Shaping a nanobody against a bacterial HIT domain protein

The nanobody covers a varied surface on its target, a bacterial HIT domain-containing protein. The site takes in a helix near the N-terminus, several strands bearing hydrophobic and polar side chains, and loops that present arginines and phenylalanines.

Target sequence: MSDCIFCRIVSGALQAHLVYESPSAVAFLDRFPAAPGHTLVVPRIHAETLNDLPDDAIGDFFREVKVVTRKVTGALHPVAFNIGWNHGADAGQRVFHLHVHVLPRYSPGGRGVQAMGSGGDLGELSEIAAAIRSA

Starting nanobody: QWQLVESGGGLVQAGGSLRLSCTASGFTFSDYFMGWYRQTAGNEREWVAWIDIFGSTKYADSVKGRFTISRDNAKNTVYLQMNSLKPEDTAVYYCAANLGYDNFNGGKEYWGQGTPVTVSS

Every structure, gain, loss and tie here is a computational estimate, not a measurement. Numbering is sequential along each chain, and residues belong to the binder unless marked as the target's. Each candidate is made from the parent, the best design so far, and compared with it.

Problem: In CDR2, D52 rests against target I5. Can D52G be regarded as beneficial for engaging the target?

Solution: No, it is predicted to be detrimental. The candidate has no reliable bound model, but glycine may cost the contact with target I5 and loosen the loop.

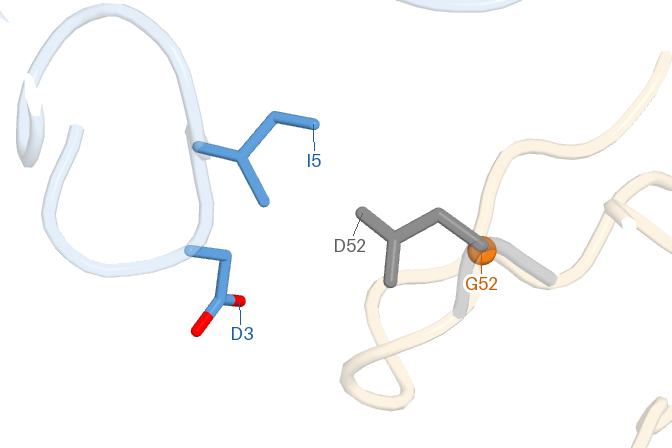
D52G beside target D3 and I5, with the old side chain in gray, the new residue in orange and target residues in blue. Throughout, dashed lines are the polar contacts of just the one model drawn; a bond that most other predictions lack is treated as absent in the text.

Problem: I53 in CDR2 touches target R31. Y101 in CDR3 lies among target I5, F6, D30, R31, L40 and V95, with a backbone hydrogen bond to target R94. If we make I53F/Y101M, do we lose affinity?

Solution: Yes, predicted affinity falls, and the new contacts are uncertain. Losing the broad tyrosine ring is a plausible cause, although the two changes are not tested separately.

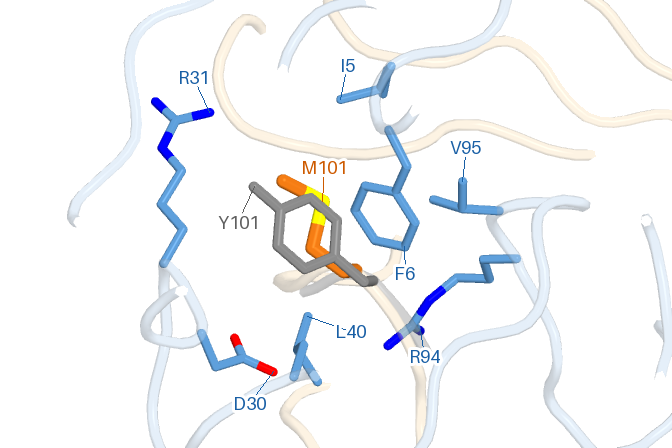
Y101M among target I5, F6, R31, L40 and V95.

Problem: Next to that tyrosine, D102 touches target Q93, hydrogen-bonds to target H99 and H101, and meets target R94 through its backbone. True or false: Y101R/D102F would outperform the parent.

Solution: False, it is expected to underperform, and it cannot be placed with confidence. The pair probably mismatches both sites, putting a charge among largely hydrophobic residues and a nonpolar ring among polar ones.

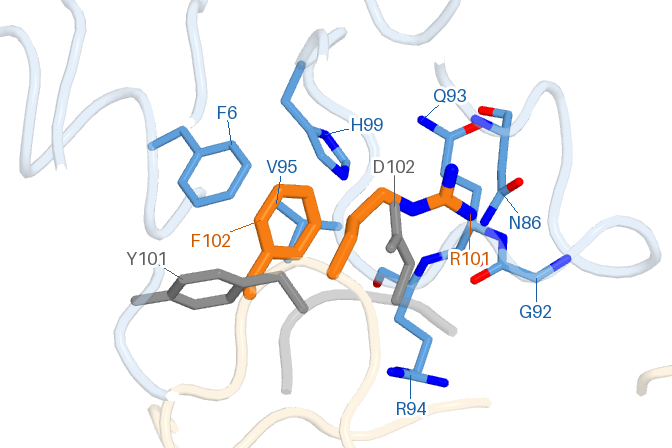
Y101R/D102F laid onto the parent's pose, near target F6, Q93, R94, V95 and H99.

Problem: I53 sets a hydrophobic side chain against target R31. Is the binder improved by I53E?

Solution: It appears not; predicted binding stays about the same, and the parent stands. E53 forms a salt bridge with target R31, but the cost of stripping water from the charges may cancel the benefit.

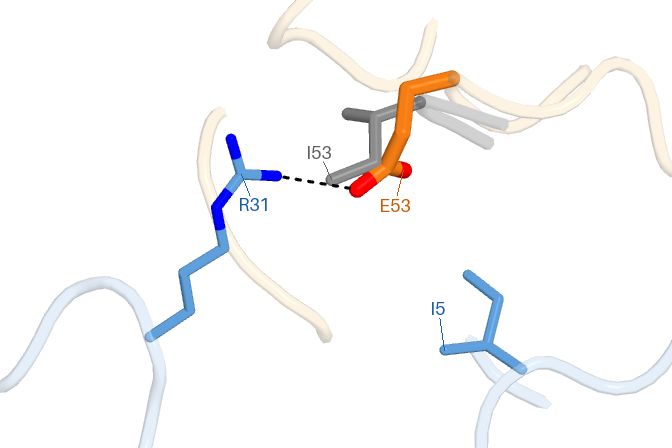
I53E with target I5 and R31.

Problem: W50 in CDR2 leans on target R94. What is the call on W50Q: keep, cut or indifferent?

Solution: Keep; computed binding improves, and this candidate becomes the parent. Q50 still lies against target R94 and adds a hydrogen bond to its backbone, while N103 gains contact with target G92. The slimmer amide seems to satisfy a polar group that tryptophan leaves unused.

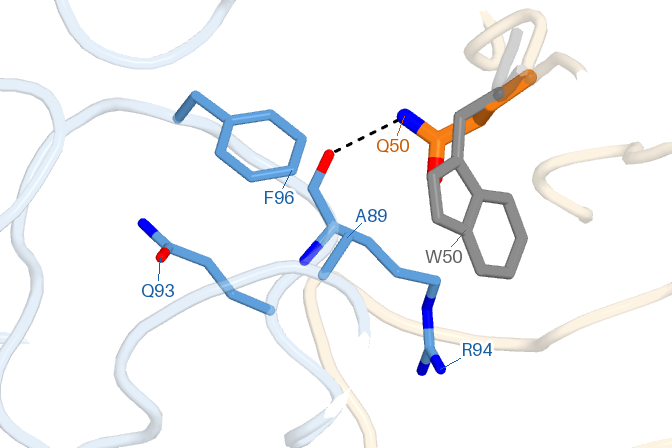
W50Q with target A89, Q93, R94 and F96.

Problem: F33 in CDR1 presses against target R94 and V95. Can F33D be counted as beneficial?

Solution: No, it is predicted to be highly detrimental, leaving no dependable model of the complex. An acid near arginine might look attractive, but aspartate probably cannot replace the ring's packing against valine and the arginine's hydrocarbon stem.

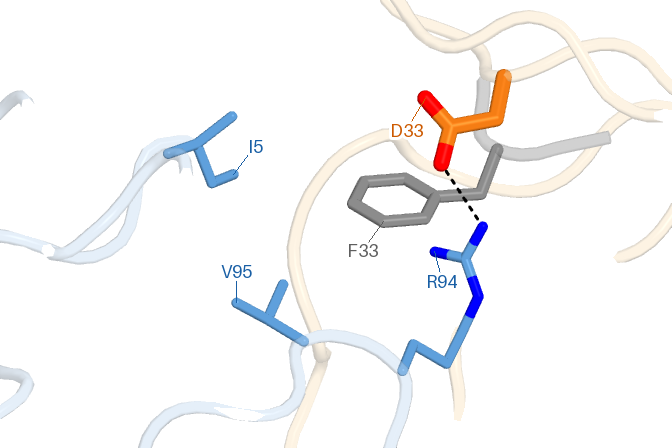
F33D with target I5, R94 and V95.

Problem: D102 in CDR3 hydrogen-bonds to target H99 and H101. If we make D102K, do we lose affinity?

Solution: Yes, modelled affinity falls sharply, and the binding geometry is unresolved. Lysine is likely too long for this polar spot, and it would bring a positive charge close to target R94.

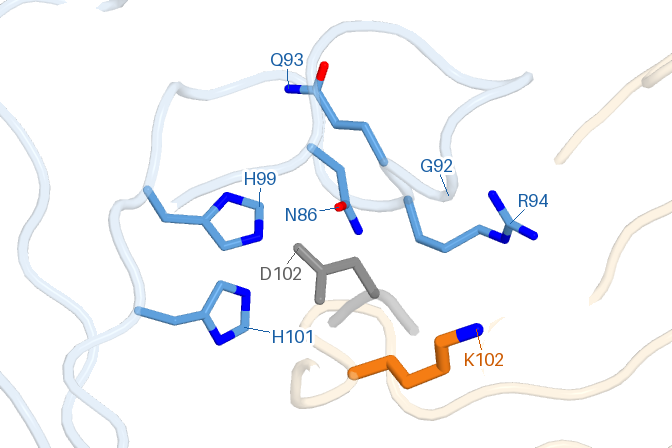
D102K with target Q93, R94, H99 and H101.

Problem: F54 in CDR2 covers target I5 and L14, while the backbone of G100 in CDR3 hydrogen-bonds to target R94. True or false: F54V/G100E would outperform the parent.

Solution: False, the prediction is roughly a tie, so neither change is kept. V54 touches target I5 and R8, and E100 retains the backbone bond. Elsewhere, target R31 loses its salt bridge to D31 but gains bonds to the backbones of D31 and L99. Such exchanges may balance out.

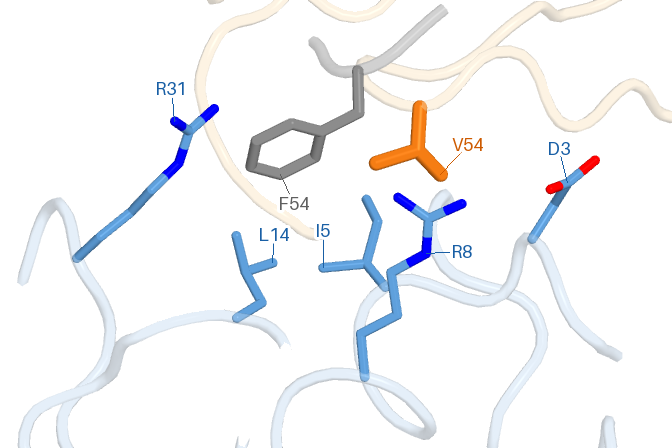
F54V with target I5, R8 and L14.

Problem: G100 has no side chain and meets target R94 through its backbone. Is the binder improved by G100W?

Solution: It appears not; predicted binding becomes much worse, with no trustworthy placement. Since glutamate is tolerated here alongside F54V, the likely trouble is the bulk of tryptophan more than the loss of glycine.

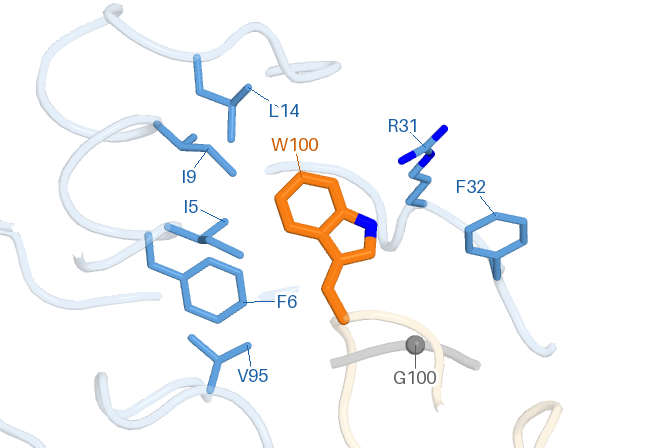
G100W with target I5, F6, R31, F32 and V95.

Problem: N103 in CDR3 hydrogen-bonds to target N86 and sits against target G92, bonding backbone to backbone. Is N103D a keep, a cut or a matter of indifference?

Solution: Indifferent; computed binding is essentially flat, and the parent stays. D103 holds on to target G92 but loses the bond to target N86, and N98 loses its bond to target R94. This suggests that neither lost bond is decisive here.

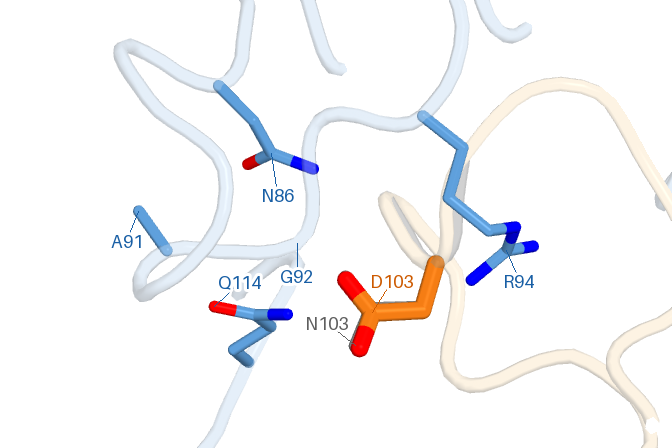
N103D with target N86, G92 and R94.

Problem: D52 touches target I5, and N103 engages target N86 and G92. Can D52L/N103Q be regarded as beneficial?

Solution: No, the pair is predicted to be strongly detrimental. Leucine removes a polar group from CDR2 and glutamine lengthens a CDR3 side chain. Either could disturb the fit, but there are no reliable contacts to settle which.

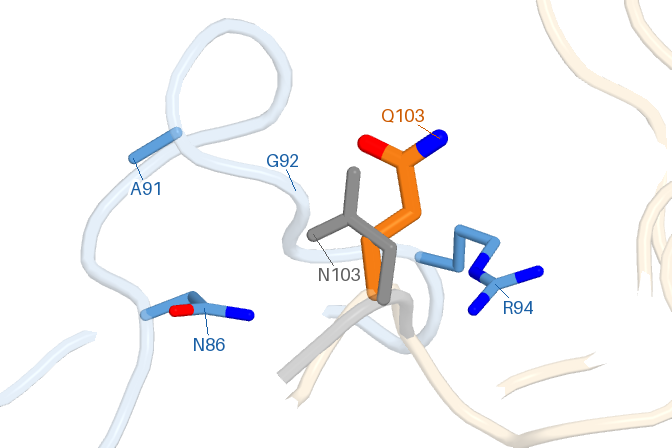
N103Q with target N86, A91, G92 and R94.

Problem: The ring of F33 contacts target R94 and V95. If we make F33M, do we lose affinity?

Solution: Yes, expected affinity drops steeply, and the bound arrangement is uncertain. With both methionine and aspartate faring badly, the site appears to need the flat, rigid shape of a ring as well as hydrophobicity.

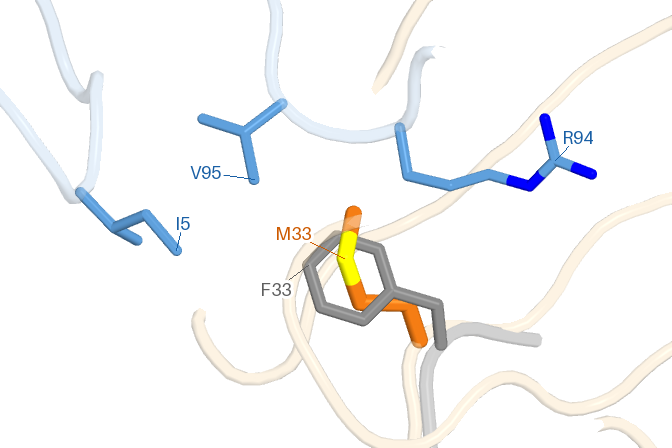
F33M with target I5, R94 and V95.

Problem: Y101 now nestles among target I5, F6, R31, L40 and V95, with backbone bonds to target R94 and V95. True or false: Y101L would outperform the parent.

Solution: False, it is predicted to underperform by a wide margin, and no convincing complex emerges. Leucine probably cannot span the space that tyrosine fills, a reading consistent with the earlier candidates carrying methionine or arginine here.

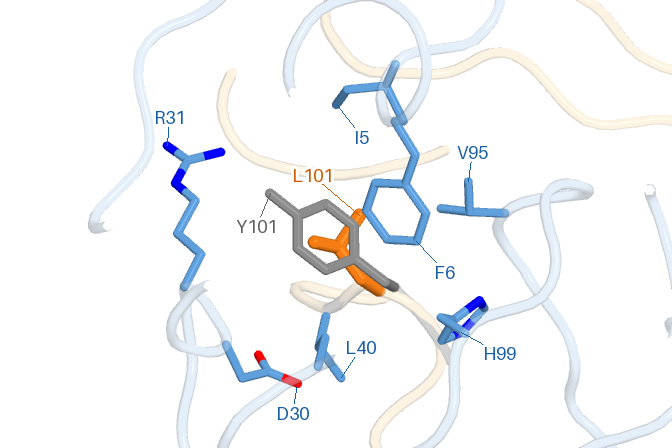
Y101L among target I5, F6, R31, L40 and V95.

Problem: G100, just before that tyrosine, offers its backbone to target R94. Is the binder improved by G100D?

Solution: It appears not; modelled binding hardly moves, and glycine stays. D100 keeps the backbone bond but sits near the like charge of target D30. Among other shifts, E109 gains a salt bridge with target R94 and Y101 loses touch with target I5, so gains may offset losses.

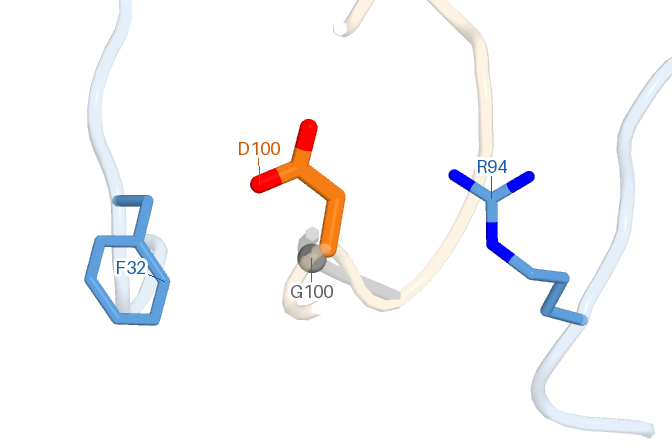
G100D with target F32 and R94.

Problem: D102 touches target Q93 and bonds to target R94, H99 and H101. Farther along CDR3, F104 lies against target N82, G84, W85, H101, L103 and V113. What is the call on D102S/F104W: keep, cut or indifferent?

Solution: Keep; predicted binding improves, and both changes enter the parent. S102 retains the bonds to target R94 and H101. W104 covers much the same surface as phenylalanine and adds a hydrogen bond to target N86, although Y101 and N103 lose backbone bonds. A larger ring that can donate a hydrogen bond may suit this partly polar patch, but neither change can be credited alone.

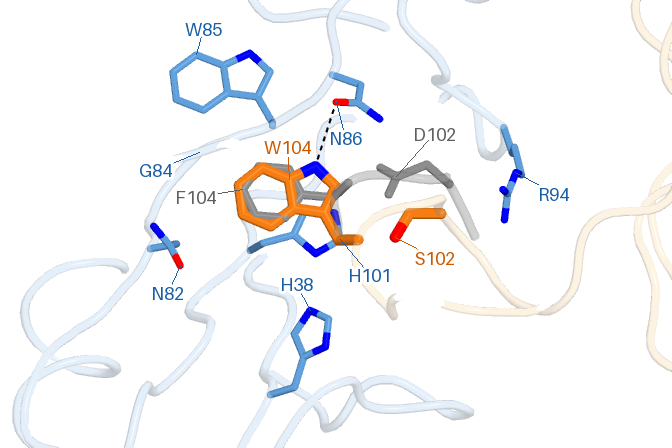
D102S/F104W with target N82, G84, W85, N86, R94 and H101.

Problem: F54 contacts target I5 and L14, while N98 in CDR3 lies against target R94 and hydrogen-bonds to it. Can F54L/N98Q be considered beneficial?

Solution: Yes, it is predicted to be beneficial, and both changes carry forward. L54 meets target I5 and R8, I53 gains contact with target I5, and Q98 engages target R94 as asparagine does. Valine at 54 makes similar contacts in a candidate that only ties, so the contacts do not explain the gain or show which change supplies it.

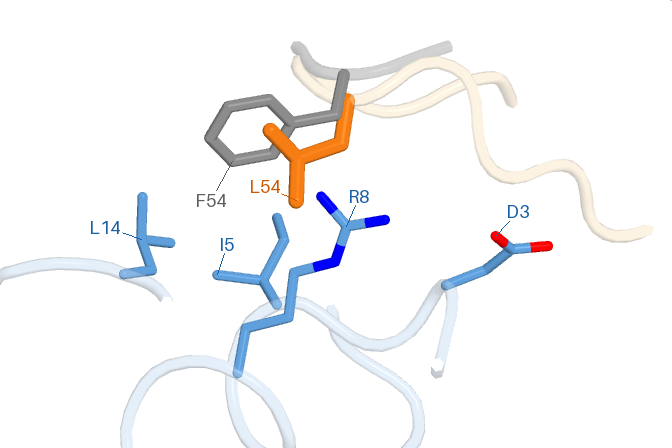
F54L with target D3, I5, R8 and L14.

Problem: N105 in CDR3 hydrogen-bonds to the backbone of target F32 and touches target A34. If we make N105G, do we lose affinity?

Solution: No, we gain predicted affinity, and the change is kept. G105 only grazes target F32, P33, A34 and H38, but neighbouring G106 now bonds backbone to backbone with target F32. Glycine's flexibility probably lets the loop settle into that arrangement.

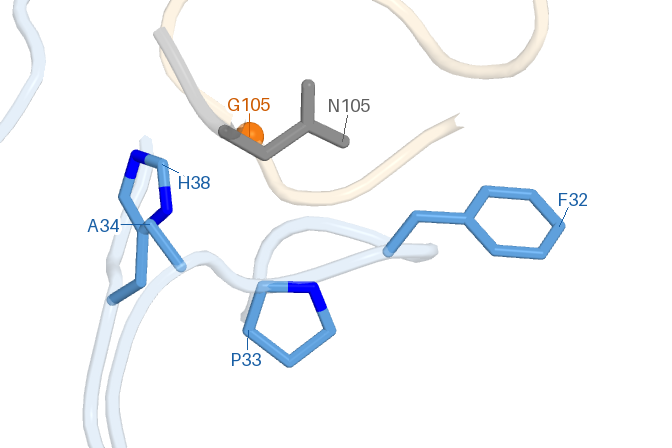
N105G with target F32, P33, A34 and H38.

The best design overall is W50Q/F54L/N98Q/D102S/F104W/N105G. It is predicted to bind far better than the starting nanobody, and its interface is modelled with confidence.

Final nanobody: QWQLVESGGGLVQAGGSLRLSCTASGFTFSDYFMGWYRQTAGNEREWVAQIDILGSTKYADSVKGRFTISRDNAKNTVYLQMNSLKPEDTAVYYCAAQLGYSNWGGGKEYWGQGTPVTVSS

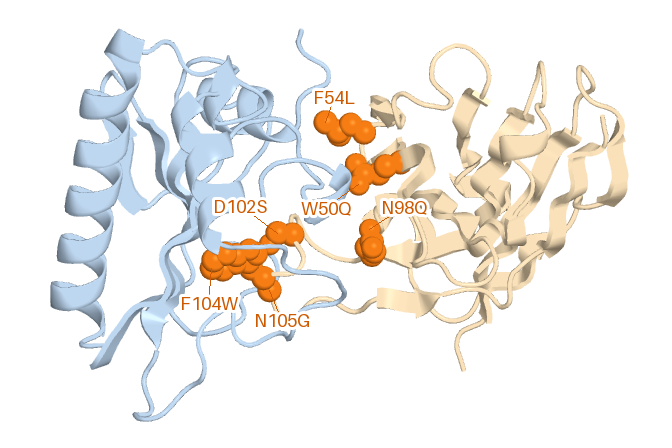
The whole final complex, with the target in pale blue, the binder in pale orange and side chains that differ from the start as orange spheres.

For this target, the predictions favor an interface carried by aromatic side chains: F33 against target R94 and V95, Y101 among target I5, F6, L40 and V95, and W104 across the surface around target G84 and H101. They also favor surrounding target R94 with glutamines at 50 and 98 and with hydrogen bonds from the CDR3 backbone.

Around those anchors, the favored design has a small polar residue at 102, paired with W104, and a flexible glycine at 105. Aspartate at 52 and leucine at 54 face the target's N-terminal helix. Acids at 53, 100 or 103 are tolerated but bring no computed gain. The predictions argue against replacing the rings at 33 or 101 with nonaromatic side chains, reducing 52 to glycine, combining D52L with N103Q, crowding 100 with a bulky ring, or placing a long positive side chain at 102.